# Tuning a minibinder against a DUF2147 domain protein

The surface this binder covers is a patch of strands and loops on a DUF2147 domain-containing protein from Cytophagales. Part of it is aromatic and greasy, with tyrosine, tryptophan, leucine and phenylalanine close together. Beside that lies a more polar stretch, where a loop runs into a glycine-rich strand and leaves backbone groups available for hydrogen bonding.

Target sequence: MLLLICSLFTYSLSPPAPQDIVGTWVNSEQNAHIEIYRDGDTYAGKIVWLKEPTNDQGEPWRDRNNPDESLQGRTIMGMPVLTGLRYDDGEYVDGTLYSAKQGGYADCDAELKSPDELELSISYSWLFSTTRTWTRL

Starting binder, a 65-residue helical miniprotein: DNKEFYEEILEFLRYIENGGFGNPRFREFVREFLEEFSKSEKDLDSSELREIVERFRDFLFAPNI

Co-folded model of the target and the binder:
Amino acid sequence: MLLLICSLFTYSLSPPAPQDIVGTWVNSEQNAHIEIYRDGDTYAGKIVWLKEPTNDQGEPWRDRNNPDESLQGRTIMGMPVLTGLRYDDGEYVDGTLYSAKQGGYADCDAELKSPDELELSISYSWLFSTTRTWTRL
Amino acid sequence: DNKEFYEEILEFLRYIENGGFGNPRFREFVREFLEEFSKSEKDLDSSELREIVERFRDFLFAPNI
Repeated sequence: MLLLICSLFTYSLSPPAPQDIVGTWVNSEQNAHIEIYRDGDTYAGKIVWLKEPTNDQGEPWRDRNNPDESLQGRTIMGMPVLTGLRYDDGEYVDGTLYSAKQGGYADCDAELKSPDELELSISYSWLFSTTRTWTRL
Repeated sequence: DNKEFYEEILEFLRYIENGGFGNPRFREFVREFLEEFSKSEKDLDSSELREIVERFRDFLFAPNI
């Protein structure tokens, strides 16, 4: 009786729908909020909040470490940090994550561990990879 | 086998040298490391390769990642 009830609860859980990633997320460091949205056939994310939006002189932080000099003048507020996440059978794959601190782009996959918990798999290579967790705002 | 491991490290170093990361402190760290590495005439063992990878991971995934 009790085991059947537990099995029914776990059995009734469906994999996420493509749009379930959409929303506003708090990054692992809790110093930025990222809005994830549908961008054509993929999902993208942009910074919509920063814990420290301005430097000591009251000016917005800029993307000065970007490897593309033409992007170095852009503000970090509002810039894209996730691009190209493609929904595939309950997961989001083949995306790109940008780190303004390092000025580098990594491969990124994502998985909803729950409705409010997003796990990012971040990779520069098979040898240099890690995971991070974002939480829904 | 250390061969795949070693080749991946070298490929990653070339990516960094070719401007894969815009943070100048990161490129400076890697360049200094390559200079130390080129001075050694010994083959690296598995322990030394692991230490190299860990130093790169620490720098690459430092706080605020």

Every structure and outcome here is computed, and none has been checked by experiment.

At the outset, the binder's first and third helices meet the target's hydrophobic stretch from Y124 to F128, while the loop after the first helix lies along the target's K101 to G104. Each candidate is made from the current lead, the best design so far, and compared with it. Residue numbers above 65 always belong to the target.

## 1. F21P and P63G

The binder's loop residue F21 rests against the target's Q102, G104 and Y124. P63, in the binder's tail, hydrogen-bonds through its backbone to K101. The F21P/P63G variant should, by prediction, bind about as well as the current lead.

P21 reaches the same partners, suggesting that a smaller ring can serve here. G63 only grazes S99 and K101, and new contacts from the binder's I65 to V81 and W134 may offset that loss. The starting design remains the lead.

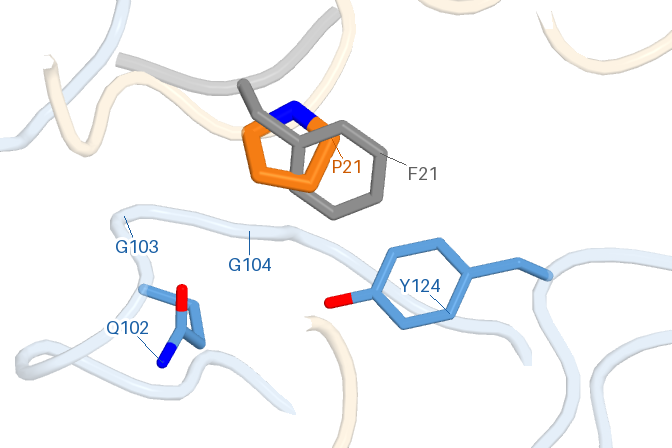
F21P beside target Q102, G103, G104 and Y124, with the old side chain gray, the new one orange and target residues blue, as in all the close-ups. In every panel, a dashed line is a polar contact in that particular model; the text counts only contacts that most of the models share.

## 2. V53A and A62D

V53, on the binder's third helix, touches L127 and F128, while A62 in the tail has no lasting target contact. The pair is worth a look, because it improves predicted binding.

A53 keeps only L127, and D62 stays clear of the target. The binder's L60 gains a backbone hydrogen bond to Q102, while R57 loses its bond to S129. A smaller residue at 53 may let the helix settle differently, though neither mutation is tested alone. Both enter the lead.

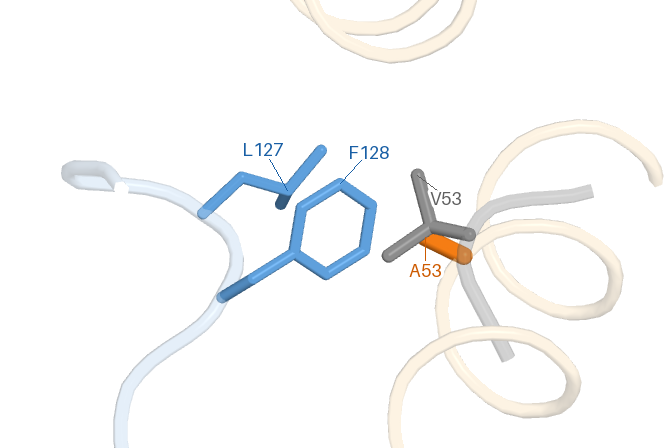
V53A with target L127 and F128.

## 3. E8L and F12R

On the binder's first helix, E8 hydrogen-bonds to S125 and W126 and lies against them and L127. F12 contacts Y124 and F128. When binding is modelled for this variant, the result is a large loss relative to the current lead.

The binder can no longer be placed reliably. Leucine cannot make glutamate's side-chain hydrogen bonds, and arginine brings charge to an aromatic patch, so either could be responsible. The lead stands.

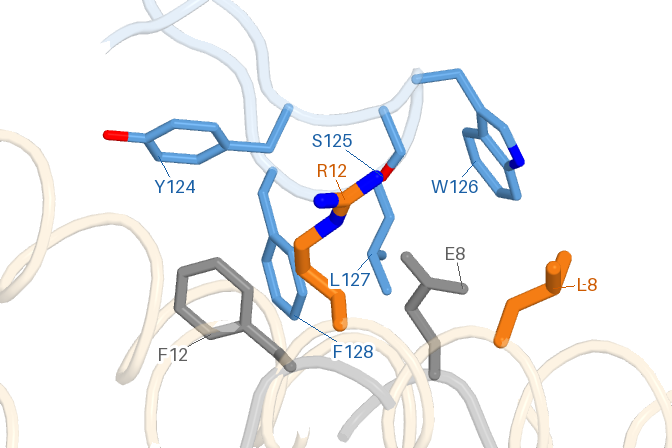
E8L and F12R near target Y124, S125, W126, L127 and F128.

## 4. F12M

The binder's F12, which meets the rings of Y124 and F128, now changes alone. Introducing F12M increases the predicted affinity for the target.

M12 keeps the same partners, although the binder's L60 slips off Y124. Methionine is hydrophobic but flexible, and may fit against these rings more comfortably than a rigid phenyl group. F12M is carried forward.

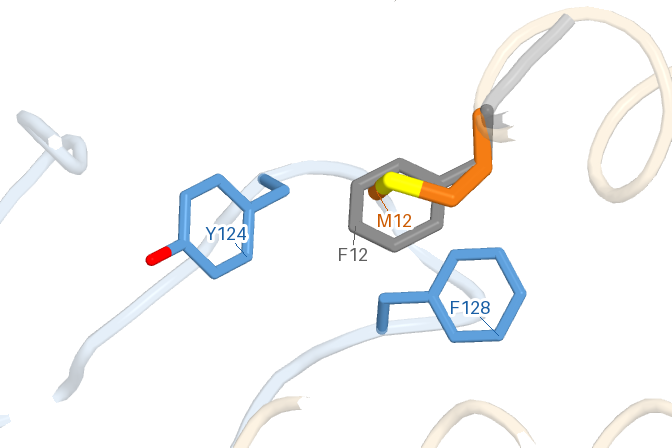
F12M with target Y124 and F128.

## 5. G22N

G22, in the binder's loop, pairs backbone to backbone with Q102 and G103. Per the model, binding after G22N moves sharply downward.

N22 keeps the bond to Q102 but loses G103, and its side chain engages the target's N65. Elsewhere, M12 leaves Y124, and F26 and L60 lose their hold on Q102. The loop probably shifts at a cost that the new contacts do not repay. The lead keeps its glycine.

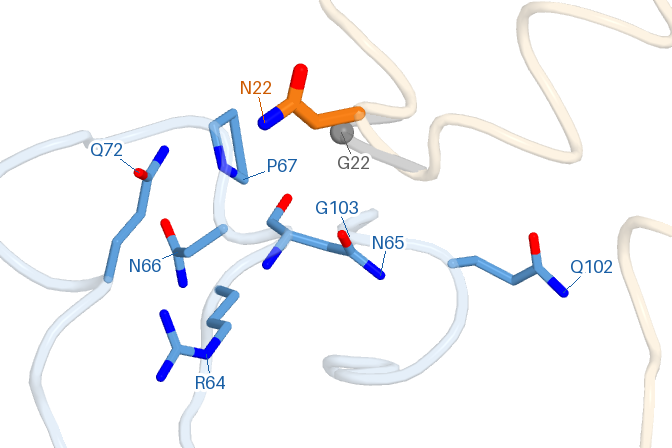
G22N amid target R64, N65, N66, P67, Q72, Q102 and G103.

## 6. E8M and R57H

The binder's E8 hydrogen-bonds to S125 and W126. R57, on the third helix, leans on F128 and bonds to the L127 backbone. Our model suggests that E8M with R57H severely hinders recognition of the target.

M8 still touches W126 and L127, but without hydrogen bonds. H57 stays on F128 and bonds to the S129 backbone instead. The missing polar anchor at position 8 is the likelier cause, though it is not isolated. Neither mutation is kept.

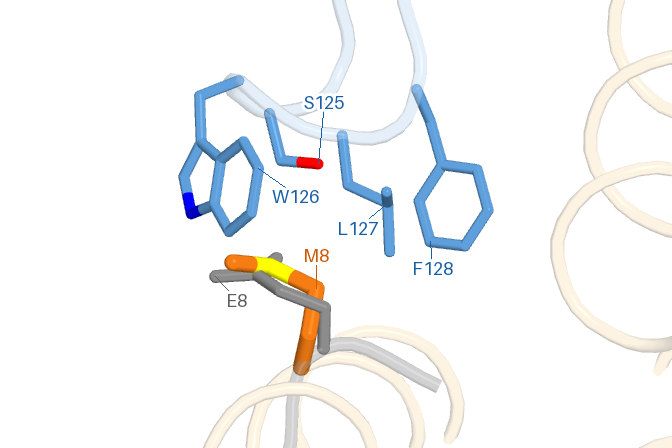
E8M beside target S125, W126, L127 and F128.

## 7. G20F

The binder's loop residue G20 only brushes G103 and G104. The G20F variant is expected to bind far less tightly than the current lead.

F20 reaches Y124, as does L60, so the contacts alone do not explain the drop. Glycine permits backbone angles that other residues resist, and the loop may depend on them. G20 stays.

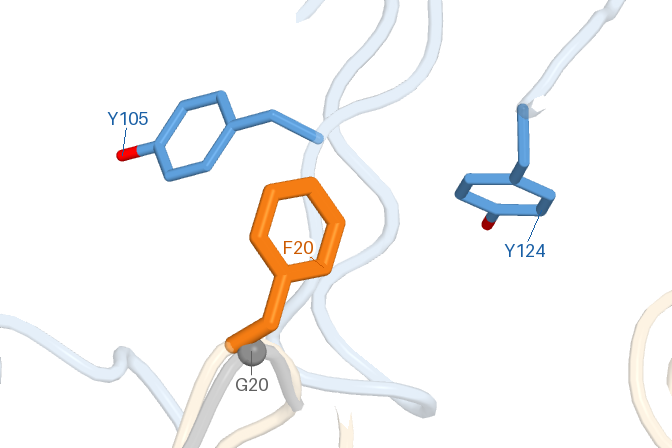
G20F with target Y105 and Y124.

## 8. E4Y and E8F

The binder's E4 has only a glancing contact with W126, whereas E8, a helical turn later, hydrogen-bonds to S125 and W126. This aromatic pair is worth a look, because it greatly impairs predicted binding.

No dependable bound arrangement emerges. Rings might seem natural partners for tryptophan, but phenylalanine cannot replace the hydrogen bonds of E8, and the added bulk may crowd the target's loop. The lead is unchanged.

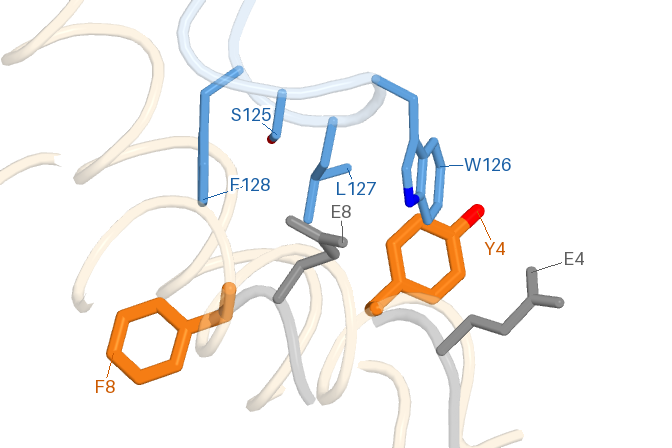
E8F and E4Y near target S125, W126, L127 and F128, with the variant laid onto the earlier design's pose.

## 9. F5I and I9M

On the binder's first helix, F5 lies against W126 and L127, and I9 skims L127 and F128. The computed result for binding is a loss relative to the current lead.

I5 makes only faint contact with its old partners. M9 now reaches F128, but the binder's A53 leaves L127. Thinner coverage of the target's loop may contribute, although the mutations' effects cannot be separated. Both are set aside.

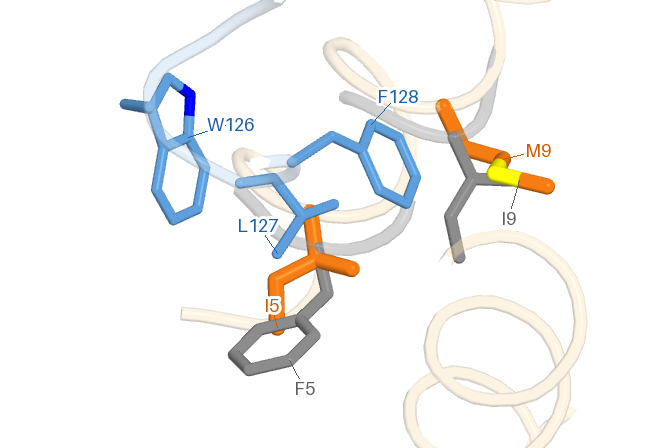
F5I and I9M with target W126, L127 and F128.

## 10. M12Q and P24V

The binder's M12 contacts Y124 and F128, while P24, early in the second helix, is just within reach of the target's N65. Introducing M12Q and P24V sharply decreases the predicted affinity.

The model finds no convincing placement. Glutamine resembles methionine in size, but its polar amide probably suits the aromatic patch poorly. Losing proline may also loosen the neighbouring binder loop. The lead holds.

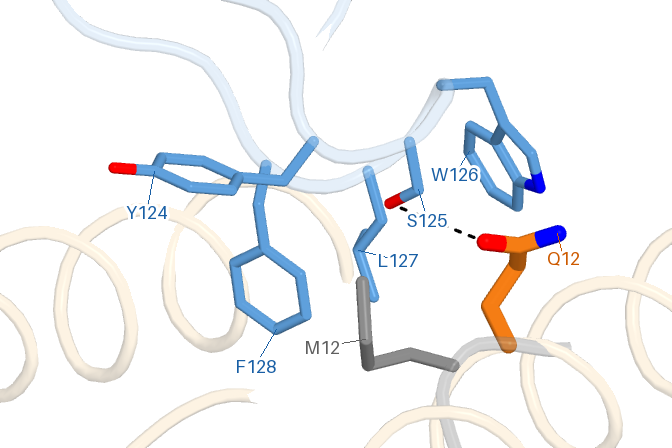
M12Q near target Y124, S125, W126, L127 and F128.

## 11. F5M and P63S

The binder's F5 covers W126 and L127. Its P63 touches the target's E29 and bonds through the backbone to K101. Per the model, binding after F5M and P63S moves downward.

M5 retains only L127, and S63 makes just fleeting contact with S99 and K101. The binder's D62 gains a salt bridge to K101, apparently too little to make up for looser contact at both ends of the chain. Neither change is adopted.

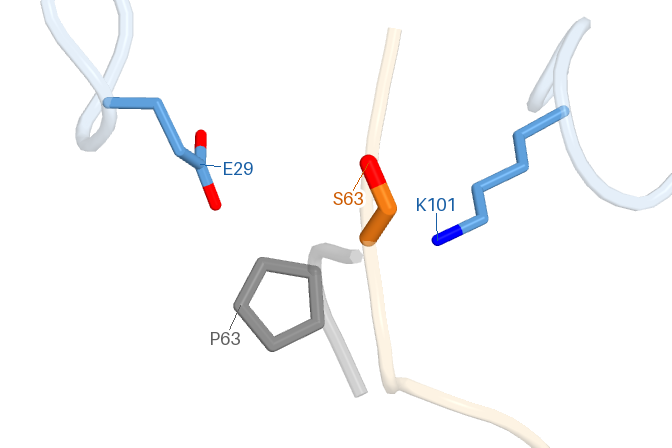
P63S with target E29 and K101.

## 12. G22Y

The binder's G22, backbone partner of Q102 and G103, now receives an aromatic ring. Our model suggests that G22Y strongly hinders recognition of the target.

Y22 lies against the target's N65, N66 and P67, keeping the bond to G103 but losing Q102. More distant contacts also go, including F5 with W126. As with asparagine, the side chain seems to gain its contacts at the expense of backbone pairing. The lead stays as it is.

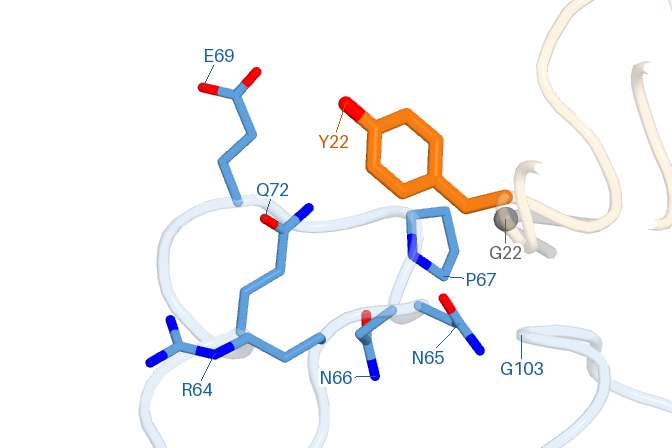
G22Y amid target R64, N65, N66, P67, E69, Q72 and G103.

## 13. E8S and F61Y

The binder's E8 bonds to S125 and W126. F61, at the end of the third helix, nestles among Y124, F128, S129 and T130, with a backbone bond to R132. The E8S/F61Y variant should bind much less tightly than the current lead, according to the prediction.

S8 bonds to W126 but no longer reaches S125. Y61 bonds to the F128 backbone and keeps Y124 and T130, yet gives up its other packing and the R132 bond. Serine may be too short, or the added hydroxyl may displace the ring. Both are dropped.

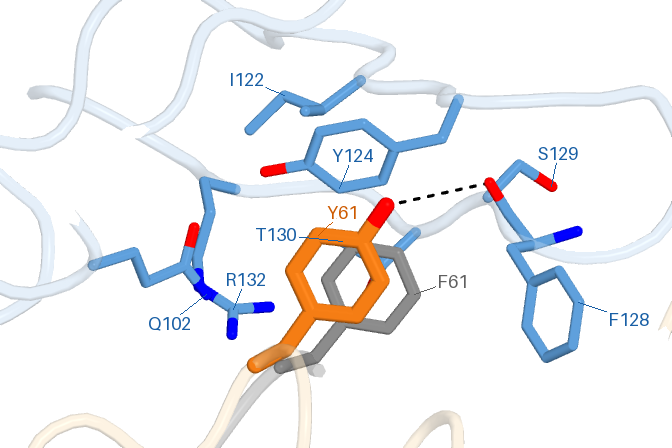
F61Y among target Q102, I122, Y124, F128, S129, T130 and R132.

## 14. F5I and G22K

The binder's F5 rests on W126 and L127, and G22 pairs with the backbone of Q102 and G103. This combination is worth a look, because it leaves predicted binding about where it was.

I5 again makes only light contact. K22 lies against the target's N65 and G103 while preserving the backbone bonds to Q102 and G103, unlike asparagine or tyrosine. Position 22 thus seems to accept a side chain if that pairing survives. The result also cautions against blaming F5I alone for candidate 9. With no clear gain, the lead is retained.

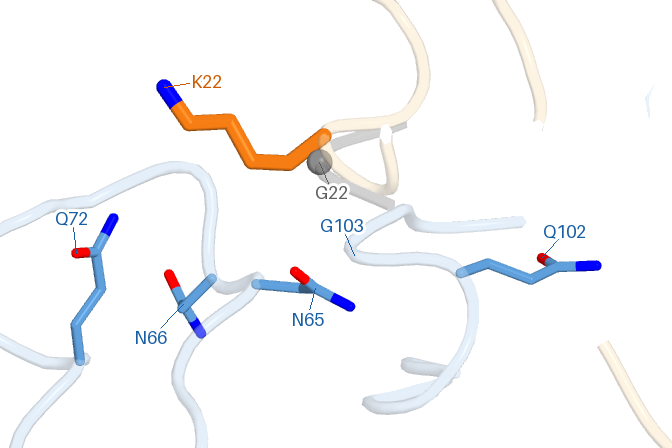
G22K beside target N65, N66, Q72, Q102 and G103.

## 15. N23D and F61L

The binder's loop residue N23 touches the target's N65 and Q102 and hydrogen-bonds to the backbones of K101 and Q102. F61 sits among Y124, F128, S129 and T130. Modelled binding for this variant shows a heavy loss against the current lead.

D23 holds only Q102, probably because aspartate lacks the amide donor that bonds to K101. L61 loses F128 and S129, suggesting that leucine underfills the site. Neither mutation goes forward.

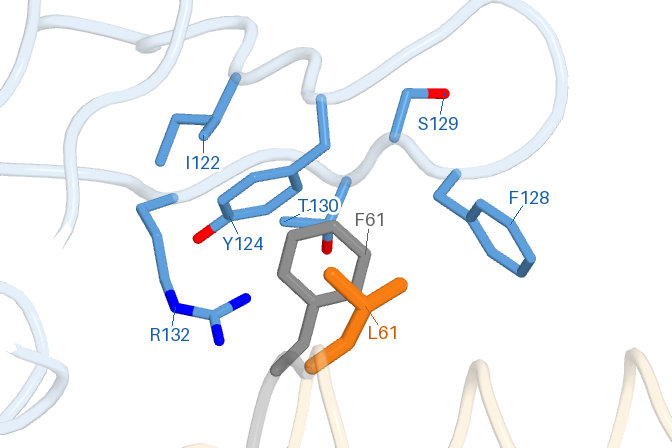
F61L among target I122, Y124, F128, S129, T130 and R132.

## 16. G20I

The binder's G20, in light contact with G103 and G104, is replaced by a branched residue. Introducing G20I greatly decreases the predicted affinity.

I20 only skims P67, G103 and G104, and the neighbouring F21 loses Q102. Both a ring and a branched chain fare badly here, which supports the inference that the loop needs glycine's small size or backbone freedom. The lead keeps G20.

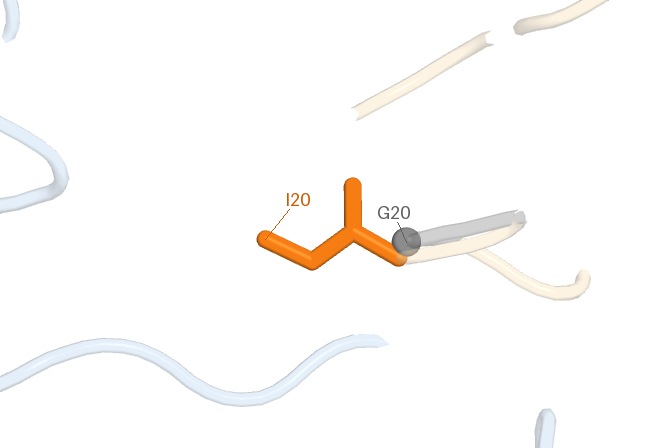
G20I, with no target residue close enough to be drawn.

## 17. N23D and P63D

The binder's N23 bonds to the backbones of K101 and Q102, while P63 bonds to K101 and touches the target's E29. Per the model, binding after N23D and P63D moves downward.

Both positions lose their bond to K101. D63 puts negative charge beside the target's E29, and the binder's R25 comes near the positive K101. Lost hydrogen bonds and like-charge repulsion plausibly act together, and the lead remains in place.

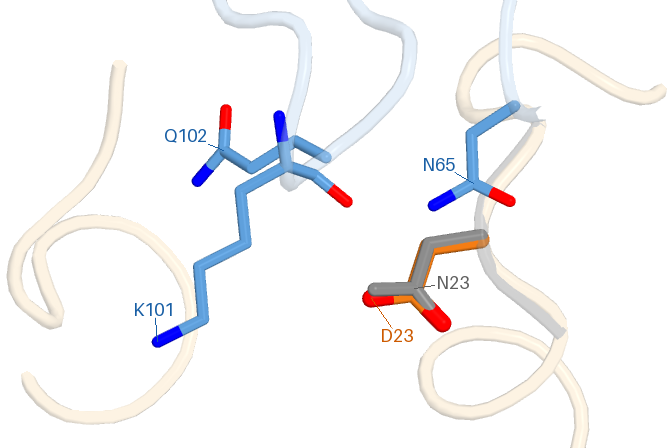
N23D with target N65, K101 and Q102.

## 18. F5L and F56N

The binder's F5 contacts W126 and L127, and F56 on the third helix contacts F128. Our model suggests that F5L with F56N badly hinders recognition of the target.

The complex has no trustworthy predicted arrangement. Other aliphatic residues at position 5 still allow one, so suspicion falls more on placing polar asparagine against F128, though this remains an inference. The pair is not kept.

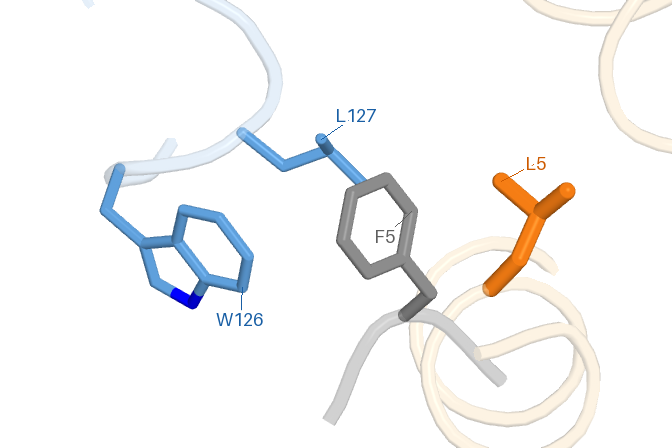
F5L near target W126 and L127, with the variant laid onto the earlier design's pose.

## 19. F56L and R57N

The binder's F56 and R57 both touch F128, and R57 also bonds to the L127 backbone. The F56L/R57N variant is predicted to bind more tightly than the current lead.

L56 and N57 both stay on F128, and N57 bonds to the S129 backbone. The binder's L60 regains Y124 and F61 reaches I122, while F21 loses Q102. Smaller side chains may seat the helix more snugly. Histidine at 57 makes the same contacts in candidate 6, so the S129 bond alone does not guarantee a gain. Both mutations join the lead.

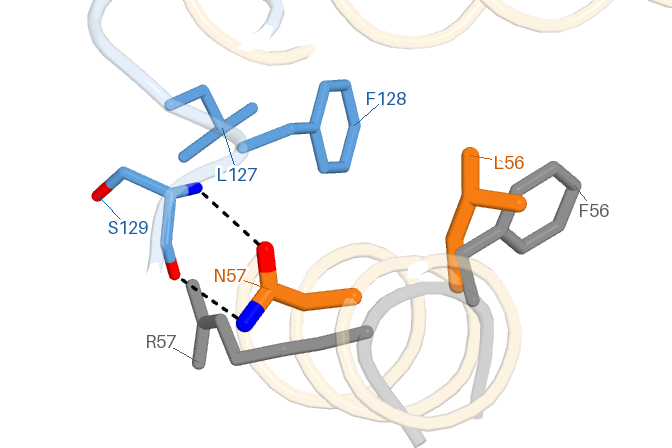
R57N and F56L with target L127, F128 and S129.

## What the predictions favor

The best design overall is candidate 19, carrying F12M, V53A, F56L, R57N and A62D. Its interface is modelled with confidence, and its predicted binding is far better than that of the starting design.

Final sequence: DNKEFYEEILEMLRYIENGGFGNPRFREFVREFLEEFSKSEKDLDSSELREIAERLNDFLFDPNI

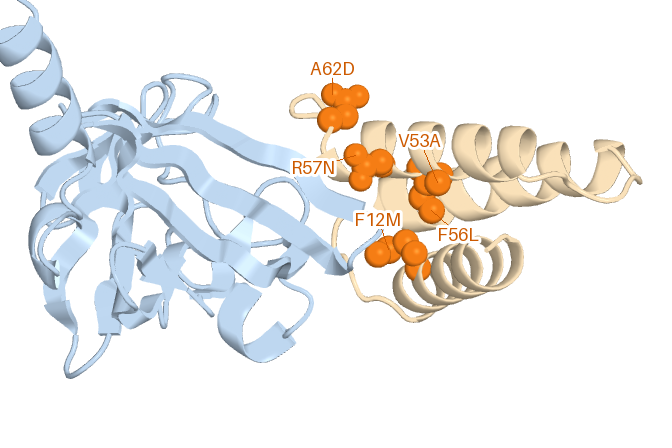
The final complex, with the target pale blue, the binder pale orange and side chains that differ from the start shown as orange spheres.

The predictions favor well-fitted hydrophobic cover for the target's Y124 and F128: methionine at binder position 12, leucine at 56 and 60, and phenylalanine at 61. Bigger is not necessarily better, since every retained mutation at a contacting position shrinks the side chain, including A53 against L127 and N57 beside F128 and S129. Only F12M earns its credit alone.

At the target's W126 and L127, the predictions favor phenylalanine at binder position 5, with some latitude, and glutamate at 8 to hydrogen-bond with S125 and W126. Every candidate replacing E8 falls far behind, though each carries a second mutation.

Along the target's K101 to G103, they favor a loop that preserves backbone pairing, with glycine at binder position 20, glycine or perhaps lysine at 22, and asparagine at 23, supported by the tail's P63 near K101. They argue against bulk at 20, side chains at 22 that disturb the pairing, polar residues at 12 or 56, and aspartate at 23 or beside the target's E29.